The target is the ATP-dependent protease ATP-binding subunit ClpL, from Lactobacillaceae.

Target sequence: MEFSHLTKQDLSQIVDLLLADVQKTLAKKSIKLEVTKAAKDWLMEQGYDEAMGARPLRRVIEQQIRDKVTDFYLDHLDVKNLKADLVDGEIVISAA

Starting minibinder sequence: SRRRFRRLVWTAVLAPDPEGADRARVRRAGEAIMRRLRRHGRGNPAVRAALRAFQAGPPFVGEFIAAALRSFQREDPEDFRAFLDEEDD

A model of the two together, with the target as the first chain:
Amino acid sequence: MEFSHLTKQDLSQIVDLLLADVQKTLAKKSIKLEVTKAAKDWLMEQGYDEAMGARPLRRVIEQQIRDKVTDFYLDHLDVKNLKADLVDGEIVISAA
Amino acid sequence: SRRRFRRLVWTAVLAPDPEGADRARVRRAGEAIMRRLRRHGRGNPAVRAALRAFQAGPPFVGEFIAAALRSFQREDPEDFRAFLDEEDD
Repeated sequence: MEFSHLTKQDLSQIVDLLLADVQKTLAKKSIKLEVTKAAKDWLMEQGYDEAMGARPLRRVIEQQIRDKVTDFYLDHLDVKNLKADLVDGEIVISAA
Repeated sequence: SRRRFRRLVWTAVLAPDPEGADRARVRRAGEAIMRRLRRHGRGNPAVRAALRAFQAGPPFVGEFIAAALRSFQREDPEDFRAFLDEEDD
């Protein structure tokens, strides 16, 4: 991939698309996931690398959203409403 | 300690695509979950039913696994905790 100038707006759109995929997947199981602005902003910051651009974003979303949602689901198998928020410097999943 | 198991649950239970390009991966993830369920949940009737259904056919929707997990947790909570806490490799 050739280098291009990646803006914060571009990162925001990529993060929105990746989160939308997760949200659509969970919706098929009747689970709603809210992602707060603070959590989204943090994910954007963690998912950008000067050398790699936005490529780490998929891995960050997998580790910080998908894996943590799955952990919460395994402890709360009947959950229908989830929230991903930034709490004390890390993403925390809770029932909404 | 639960990272690999989380990925199996996502693949086979939360986001299964048995008709998609990754159907073999979905089947393998389901098989791995079933092996762990066999180790910990054999005493639970819904787990036994899910094991039989999985053996009898192609990859099934995650609702069979989800239903078995709910019954397992409800009926055998200590065994369910051991199931969740088993370390991968």

Every structure described here, and every gain, loss or tie in binding, is computed rather than measured.

## Step 1: R6Q + L14R + R81E

The starting design is our first baseline, the design to beat. Its Arg6 lies against target Asp67, Thr70 and Asp71, forming a salt bridge with the last. Its Leu14 rests on target Thr70 and Tyr73, and its Arg81 pairs with target Asp75.

With these edits, binding is expected to fall far below the baseline. The variant has no reliable bound arrangement, so its contacts cannot be read. Removing two positive charges that face acids could hurt, as could adding a charge at a nonpolar contact.

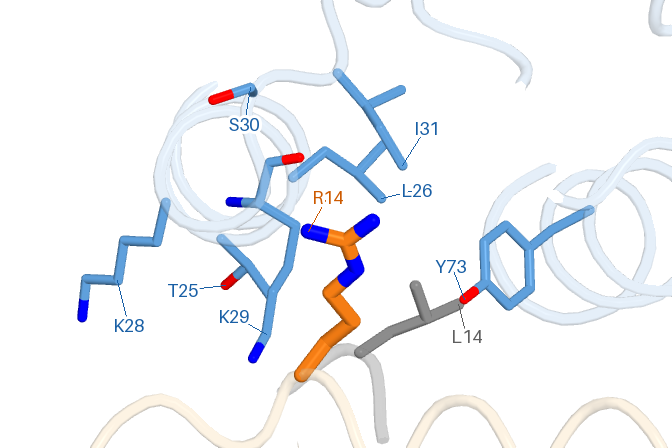
L14R laid onto the earlier design's pose near target Leu26, Lys29, Ile31 and Tyr73, with the old side chain gray, the new one orange and target residues blue. Each close-up shows one of several predicted models, with close polar atoms joined by dashes; some don't hold up in repeat predictions, and the text doesn't count them.

## Step 2: R6K + L14F + E63K

Binder Arg6 and Leu14 change again, now with Glu63, which pairs with target Lys29. The prediction is a regression from the baseline.

Binder Lys6 keeps the bridge to target Asp71, and Phe14 reaches target Leu26, Lys29, Ile31 and Tyr73 but leaves Thr70. Binder Lys63 has no lasting partner, while binder Arg2 and Phe5 lose target Asp75 and Leu74, respectively. These losses may outweigh the ring's wider reach.

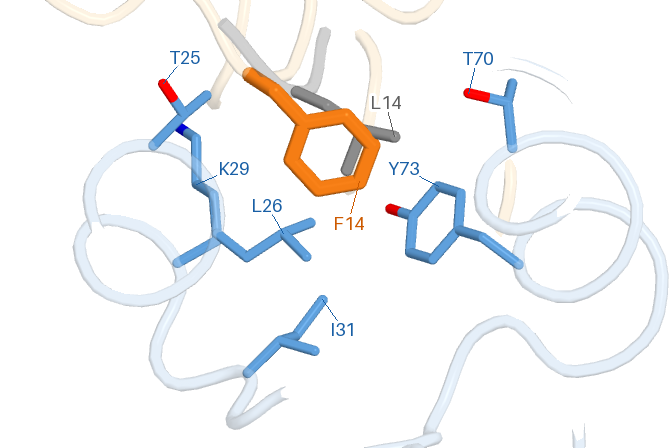
L14F among target Leu26, Lys29, Ile31, Thr70 and Tyr73.

## Step 3: A15T + Q73Y

Binder Ala15, in a loop, grazes target Thr25, and Gln73 in helix 4 leans on target Leu77. There is reason to expect that this pair makes binding much weaker.

Both new side chains sit against those same partners, but binder Arg7 loses its salt bridge to target Asp67. That may contribute, though the local contacts do not explain so large a drop.

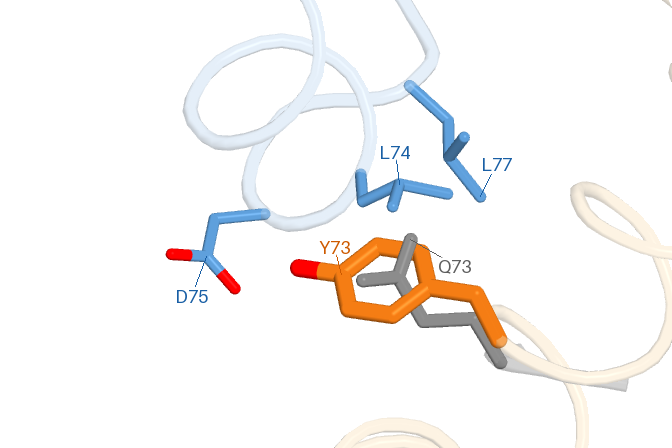
Q73Y beside target Leu74, Asp75 and Leu77.

## Step 4: L69M

Binder Leu69, in helix 4, touches target Leu77. Once methionine takes its place, binding is expected to increase over the baseline.

Met69 keeps target Leu77 and also reaches Leu74, although binder Arg2 loses its bridge to target Asp75. The longer, more flexible nonpolar chain plausibly helps by spanning both leucines. L69M is carried into the baseline.

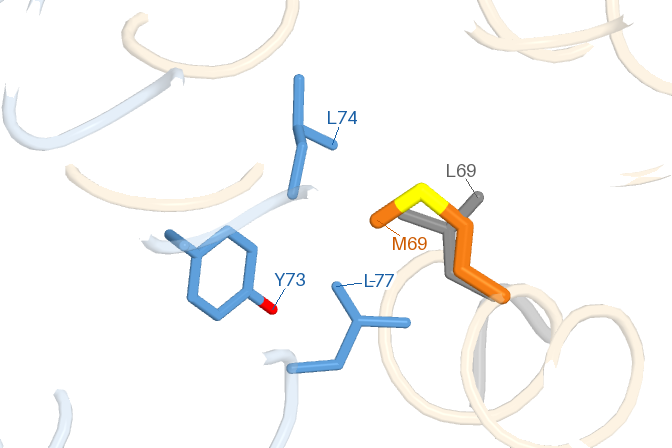
L69M with target Tyr73, Leu74 and Leu77.

## Step 5: F80I

Binder Phe80 meets target Leu77 from helix 5. Isoleucine here registers as a predicted setback from the baseline.

Ile80 makes no persistent contact, binder Met69 slips off target Leu74, and binder Arg81 loses target Asp75. Isoleucine is hydrophobic too, but probably too short to cover the distance that the ring spans.

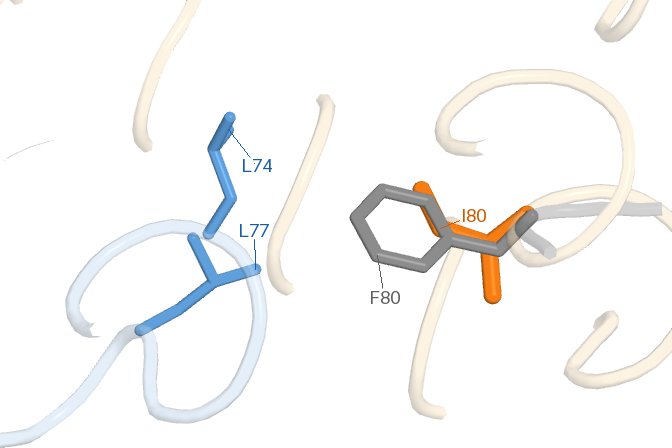
F80I opposite target Leu74 and Leu77.

## Step 6: R3K + V13Q + P16Y

In the binder's helix 1, Arg3 only brushes target Asp67, and Val13 sits against target Tyr73. Just beyond, binder Pro16 touches target Lys29. The modelling points to much weaker binding with these edits.

Lys3 stays marginal, Gln13 hydrogen-bonds to target Tyr73, and Tyr16 makes a backbone hydrogen bond with target Lys29. Binder Asp17 gains a bridge to target Lys28, but binder Arg7 and Met69 stop touching target Glu62 and Leu74, respectively. Polar groups must shed water to pair up, so the new bonds may not repay the lost packing.

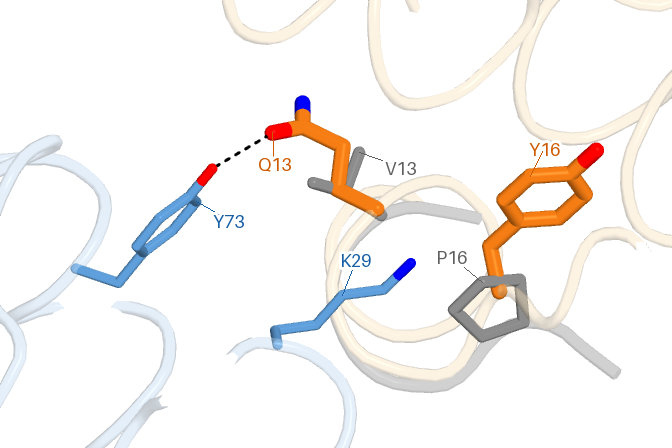
V13Q and P16Y near target Lys29 and Tyr73.

## Step 7: V13Y + L14N

Binder Val13 and Leu14 both press on target Tyr73, and Leu14 also meets target Thr70. With both replaced, binding is expected to drop far below the baseline.

No trustworthy placement emerges. A bulky ring at 13 could crowd the site, and an amide at 14 could suit it poorly, but the two effects cannot be separated.

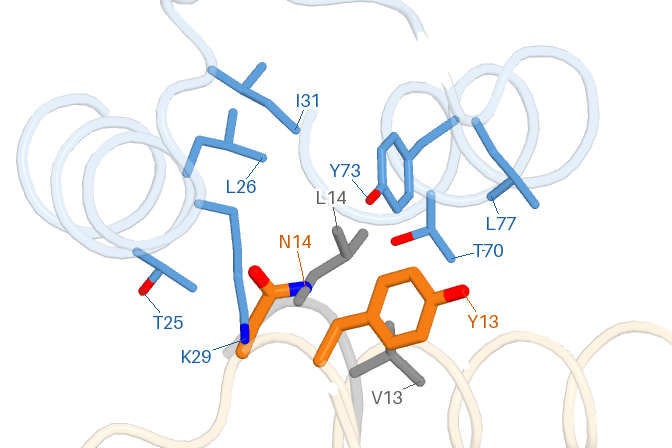
L14N and V13Y with target Leu26, Thr70, Tyr73 and Leu77.

## Step 8: G41A + F80Y

Binder Gly41 is a loop residue with no regular target partner, while Phe80 touches target Leu77. The computed result is an improvement on the baseline.

Ala41 remains out of contact. Tyr80 keeps target Leu77 and adds a hydrogen bond to the backbone of target Leu74. Binder Gln73 also bonds to the backbone of target Asp75, while binder Arg7 loses a bridge to target Glu62. The new hydroxyl is the likelier cause, though this step alone cannot show it. Both edits join the baseline.

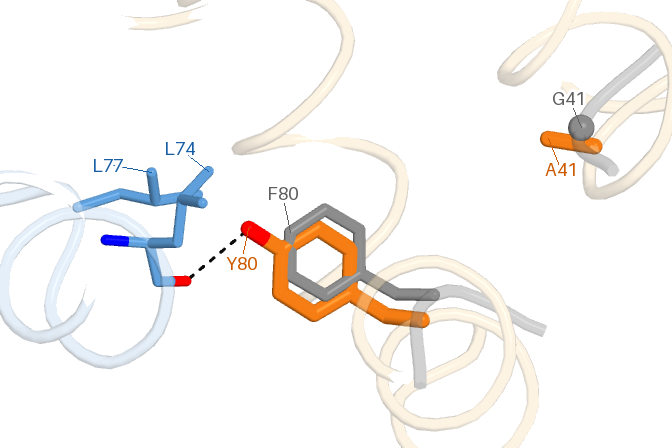
F80Y and G41A, with target Leu74 and Leu77 drawn.

## Step 9: Y80F

This edit removes the hydroxyl that links binder Tyr80 to the backbone of target Leu74, leaving binder Ala41 in place. There is reason to expect weaker binding.

Phe80 still touches target Leu77, but the backbone hydrogen bonds from binder positions 80 and 73 both vanish. Because only the hydroxyl changes, this comparison supports crediting tyrosine in the previous step.

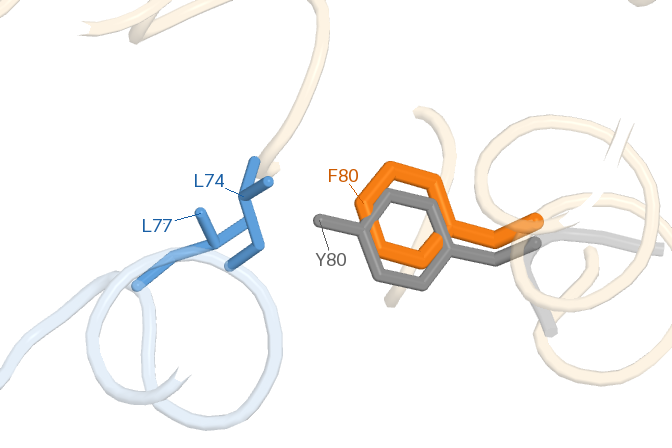
Y80F next to target Leu74 and Leu77.

## Step 10: F5L

Binder Phe5, in helix 1, lies on target Leu74. With leucine there, binding is expected to stay about level with the baseline.

Leu5 keeps that contact, and binder Arg6 gains one with target Asp67. A nonpolar side chain seems sufficient here, with or without a ring. A tie does not move the baseline, so Phe5 stays.

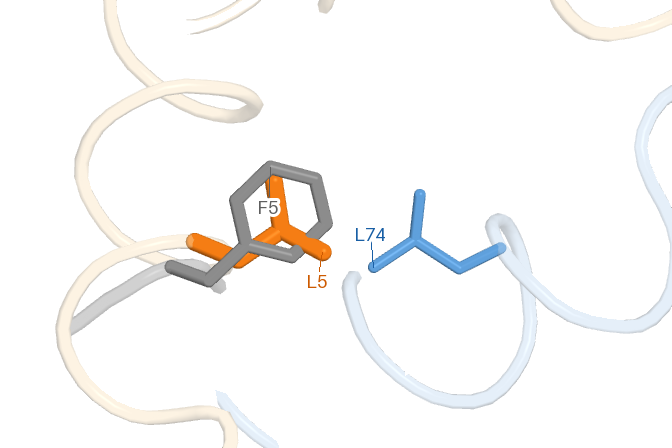
F5L beside target Leu74.

## Step 11: R3L + R7Y + L14I

Binder Arg3 skims target Asp67, whereas Arg7 forms a salt bridge with it and also lies along target Glu62. Binder Leu14 meets target Thr70 and Tyr73. The prediction is a large regression from the baseline.

Leu3 remains peripheral, Ile14 keeps both partners, and binder Ala15 gains target Thr25. Tyr7, however, holds on to nothing. Losing the positive charge at 7 is the most visible explanation, although isoleucine's different branching could also matter.

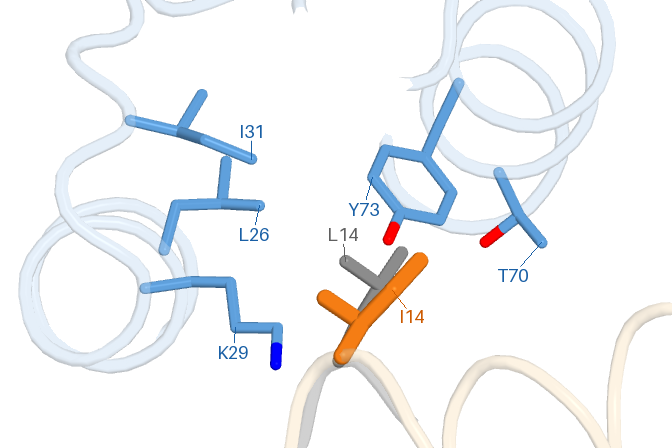
L14I among target Leu26, Ile31, Thr70 and Tyr73.

## Step 12: F5H + W10Y

Binder Phe5 covers target Leu74, and Trp10, further along helix 1, contacts target Thr25, Leu26 and Arg66. The calculations suggest that these edits make binding much weaker.

The variant cannot be placed with confidence. Both replacements are smaller and more polar, so they may cover these surfaces less well despite remaining aromatic.

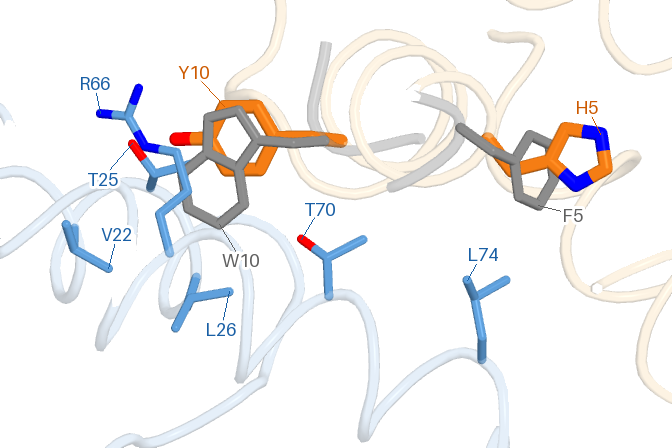
W10Y and F5H with target Thr25, Leu26, Arg66 and Leu74.

## Step 13: L51Y + M69L

Binder Leu51, in helix 3, has no stable target contact, and Met69 spans target Leu74 and Leu77. Once both change, predicted binding stays roughly level with the baseline.

Tyr51 finds no partner, and Leu69 retains only target Leu77. Binder Val9 and Tyr80 lose target Tyr73 and Leu77, respectively, while binder Arg7 regains its bridge to target Glu62. Methionine's earlier advantage may depend on its surroundings or be offset here. Neither edit is kept.

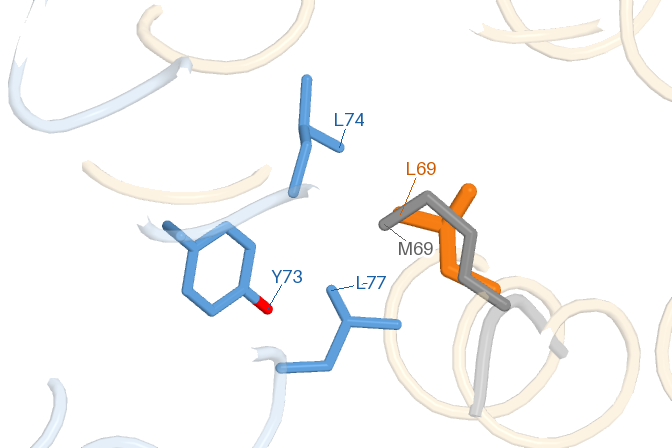
M69L facing target Tyr73, Leu74 and Leu77.

## Step 14: L14R

Binder Leu14, seated on target Thr70 and Tyr73, now changes alone. The computed outcome is a steep decline from the baseline.

No dependable complex is found. This patch, bordered by target Leu26, Ile31 and the positive Lys29, probably accommodates a long cation poorly. L14R could therefore account for step 1 by itself, though that does not clear the other edits made there.

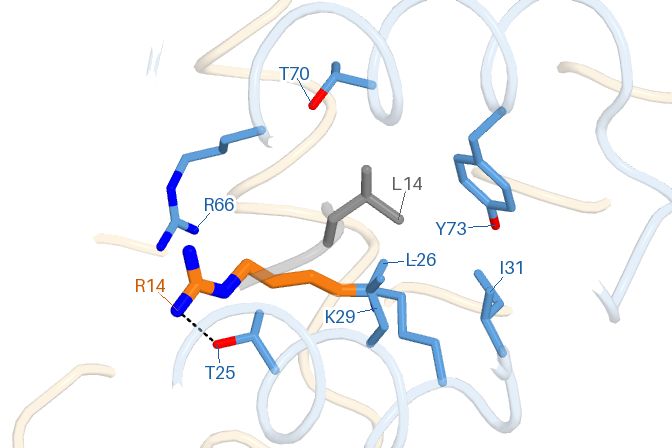
L14R near target Leu26, Lys29, Ile31, Thr70 and Tyr73.

## Step 15: V9I

Binder Val9, in helix 1, touches target Thr70, Tyr73 and Leu74. There is reason to expect that isoleucine makes binding neither stronger nor weaker.

Ile9 has the same partners, and binder Arg7 picks up the bridge to target Glu62. The extra carbon apparently fits without adding much, and the baseline keeps valine.

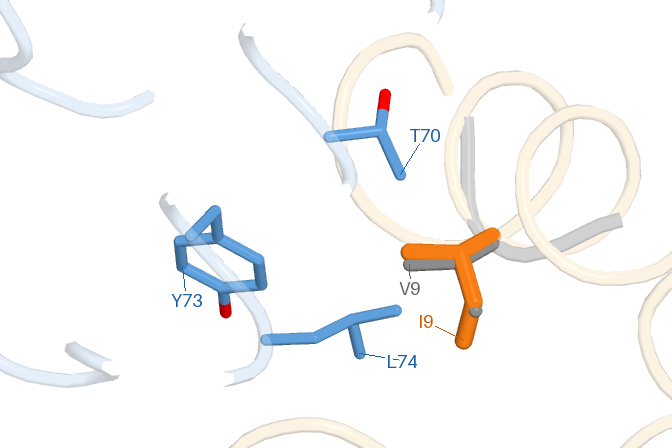
V9I against target Thr70, Tyr73 and Leu74.

## Step 16: R7K + W10F + A12L

In helix 1, binder Arg7 engages target Glu62 and Asp67, Trp10 covers target Thr25, Leu26 and Arg66, and Ala12 has no consistent partner. With these edits, binding is expected to decrease sharply from the baseline.

Neither Lys7 nor Leu12 holds a contact, and Phe10 misses target Leu26. Binder Val9 loses target Tyr73, although binder Ala15 gains target Thr25 and binder Arg70 bonds to the backbone of target Leu77. The edits at 7 and 10 preserve charge and aromaticity, so reach and shape may be what is missing.

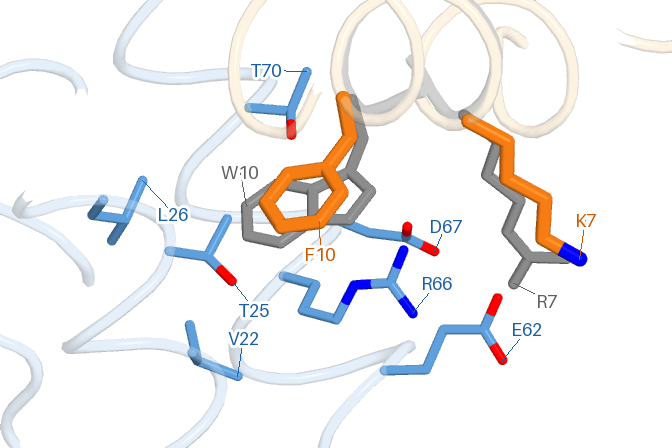
W10F and R7K with target Thr25, Leu26, Glu62, Arg66 and Asp67.

## Step 17: A24P + F60D + L84Y

Binder Ala24 in helix 2 and Phe60 in a loop make no sustained target contact. Leu84, in the binder's helix 5, touches target Leu74. The prediction is an improvement on the baseline.

Pro24 and Asp60 stay unengaged, while Tyr84 lies against target Leu74 and Asp75 and hydrogen-bonds to the latter. Binder Arg7 and Glu63 gain bridges to target Glu62 and Lys29, respectively, and binder Gln73 loses its backbone bond to target Asp75. Tyr84 offers the most direct explanation, but the other edits could act indirectly. All three enter the baseline.

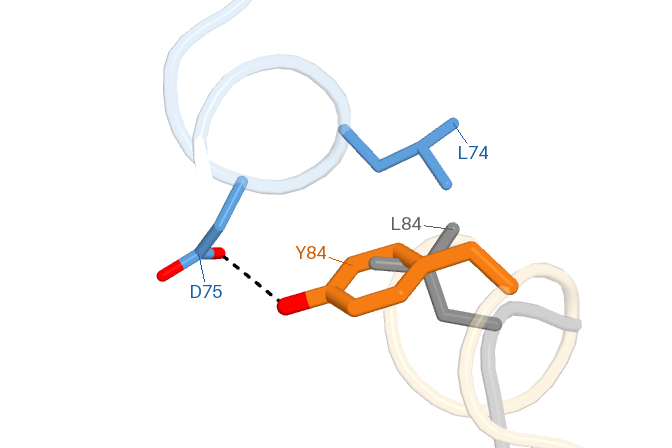
L84Y beside target Leu74 and Asp75.

## Step 18: R7Y + Y80F

Binder Arg7 now bridges target Glu62 and Asp67. Binder Tyr80 touches target Leu74 and Leu77 and bonds to the former's backbone. The modelling gives reason to expect much weaker binding after these edits.

No convincing bound structure results. Y80F was already unfavorable alone, and removing a charge that faces two acids probably compounds the loss.

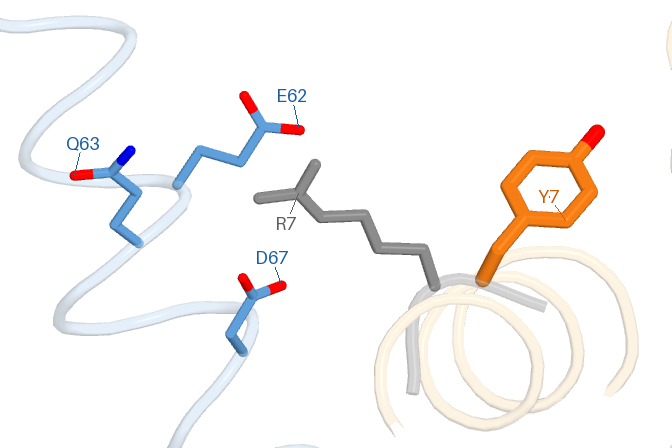
R7Y near target Glu62, Gln63 and Asp67.

## Step 19: R6Y + R7K + L14S

Binder Arg6 bridges target Asp71 and touches Thr70 and Leu74. Binder Arg7 pairs with target Glu62 and Asp67, and binder Leu14 rests on target Thr70 and Tyr73. With all three replaced, binding is expected to fall far below the baseline.

The binder's position is again too uncertain to read contacts. A lost charge, a shorter cation and a small polar residue in place of leucine could each loosen helix 1's hold.

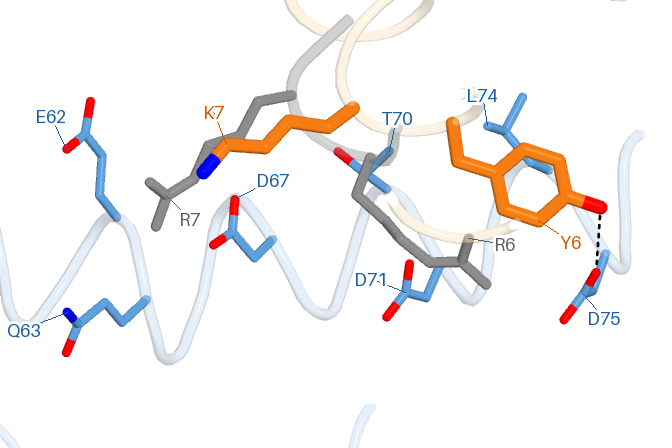
R6Y and R7K with target Glu62, Asp67, Thr70, Asp71 and Leu74.

## The resulting design

The best design is the baseline set in step 17, carrying A24P + G41A + F60D + L69M + F80Y + L84Y. It is predicted to bind far better than the start, with a confidently modelled interface.

Final sequence: SRRRFRRLVWTAVLAPDPEGADRPRVRRAGEAIMRRLRRHARGNPAVRAALRAFQAGPPDVGEFIAAAMRSFQREDPEDYRAFYDEEDD

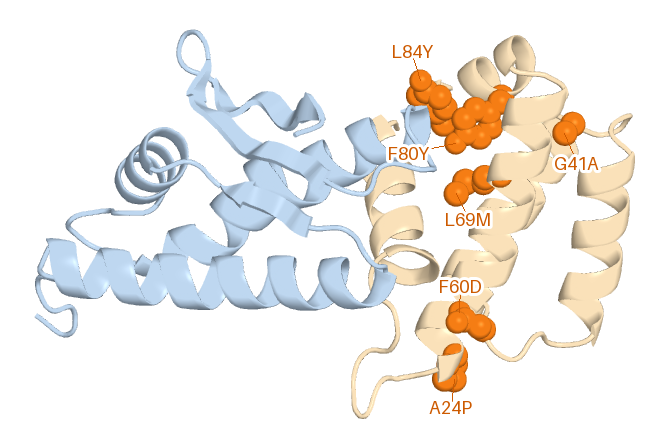
The whole final complex, with the target pale blue, the binder pale orange and side chains that differ from the start as orange spheres.

## What this target wants

The predictions favor a nonpolar face on the binder's helix 1. Phe5, Val9, Val13 and Leu14 together cover target Thr70, Tyr73 and Leu74, while Trp10 spans target Thr25, Leu26 and Arg66. Leucine at 5 and isoleucine at 9 are tolerated. Beside this face, the favored designs keep binder Arg6 opposite target Asp71 and binder Arg7 opposite target Glu62 and Asp67.

The predicted gains all involve binder helices 4 and 5, around target Leu74, Asp75 and Leu77. The clearest preference is tyrosine at 80, which combines a ring's reach with a hydrogen bond to the target backbone. Methionine at 69 helps in at least one setting, and tyrosine at 84 is promising but never tested alone.

The predictions argue directly against arginine at binder position 14, and against shortening the side chain at 80 or removing its hydroxyl. They also discourage replacing binder Arg6, Arg7, Trp10 or Val13, even with similar residues where those were tried, although that evidence comes only from combined edits. Overall, they favor preserving helix 1's charges and nonpolar fit while adding hydrogen bonds from helix 5 that leave its packing intact.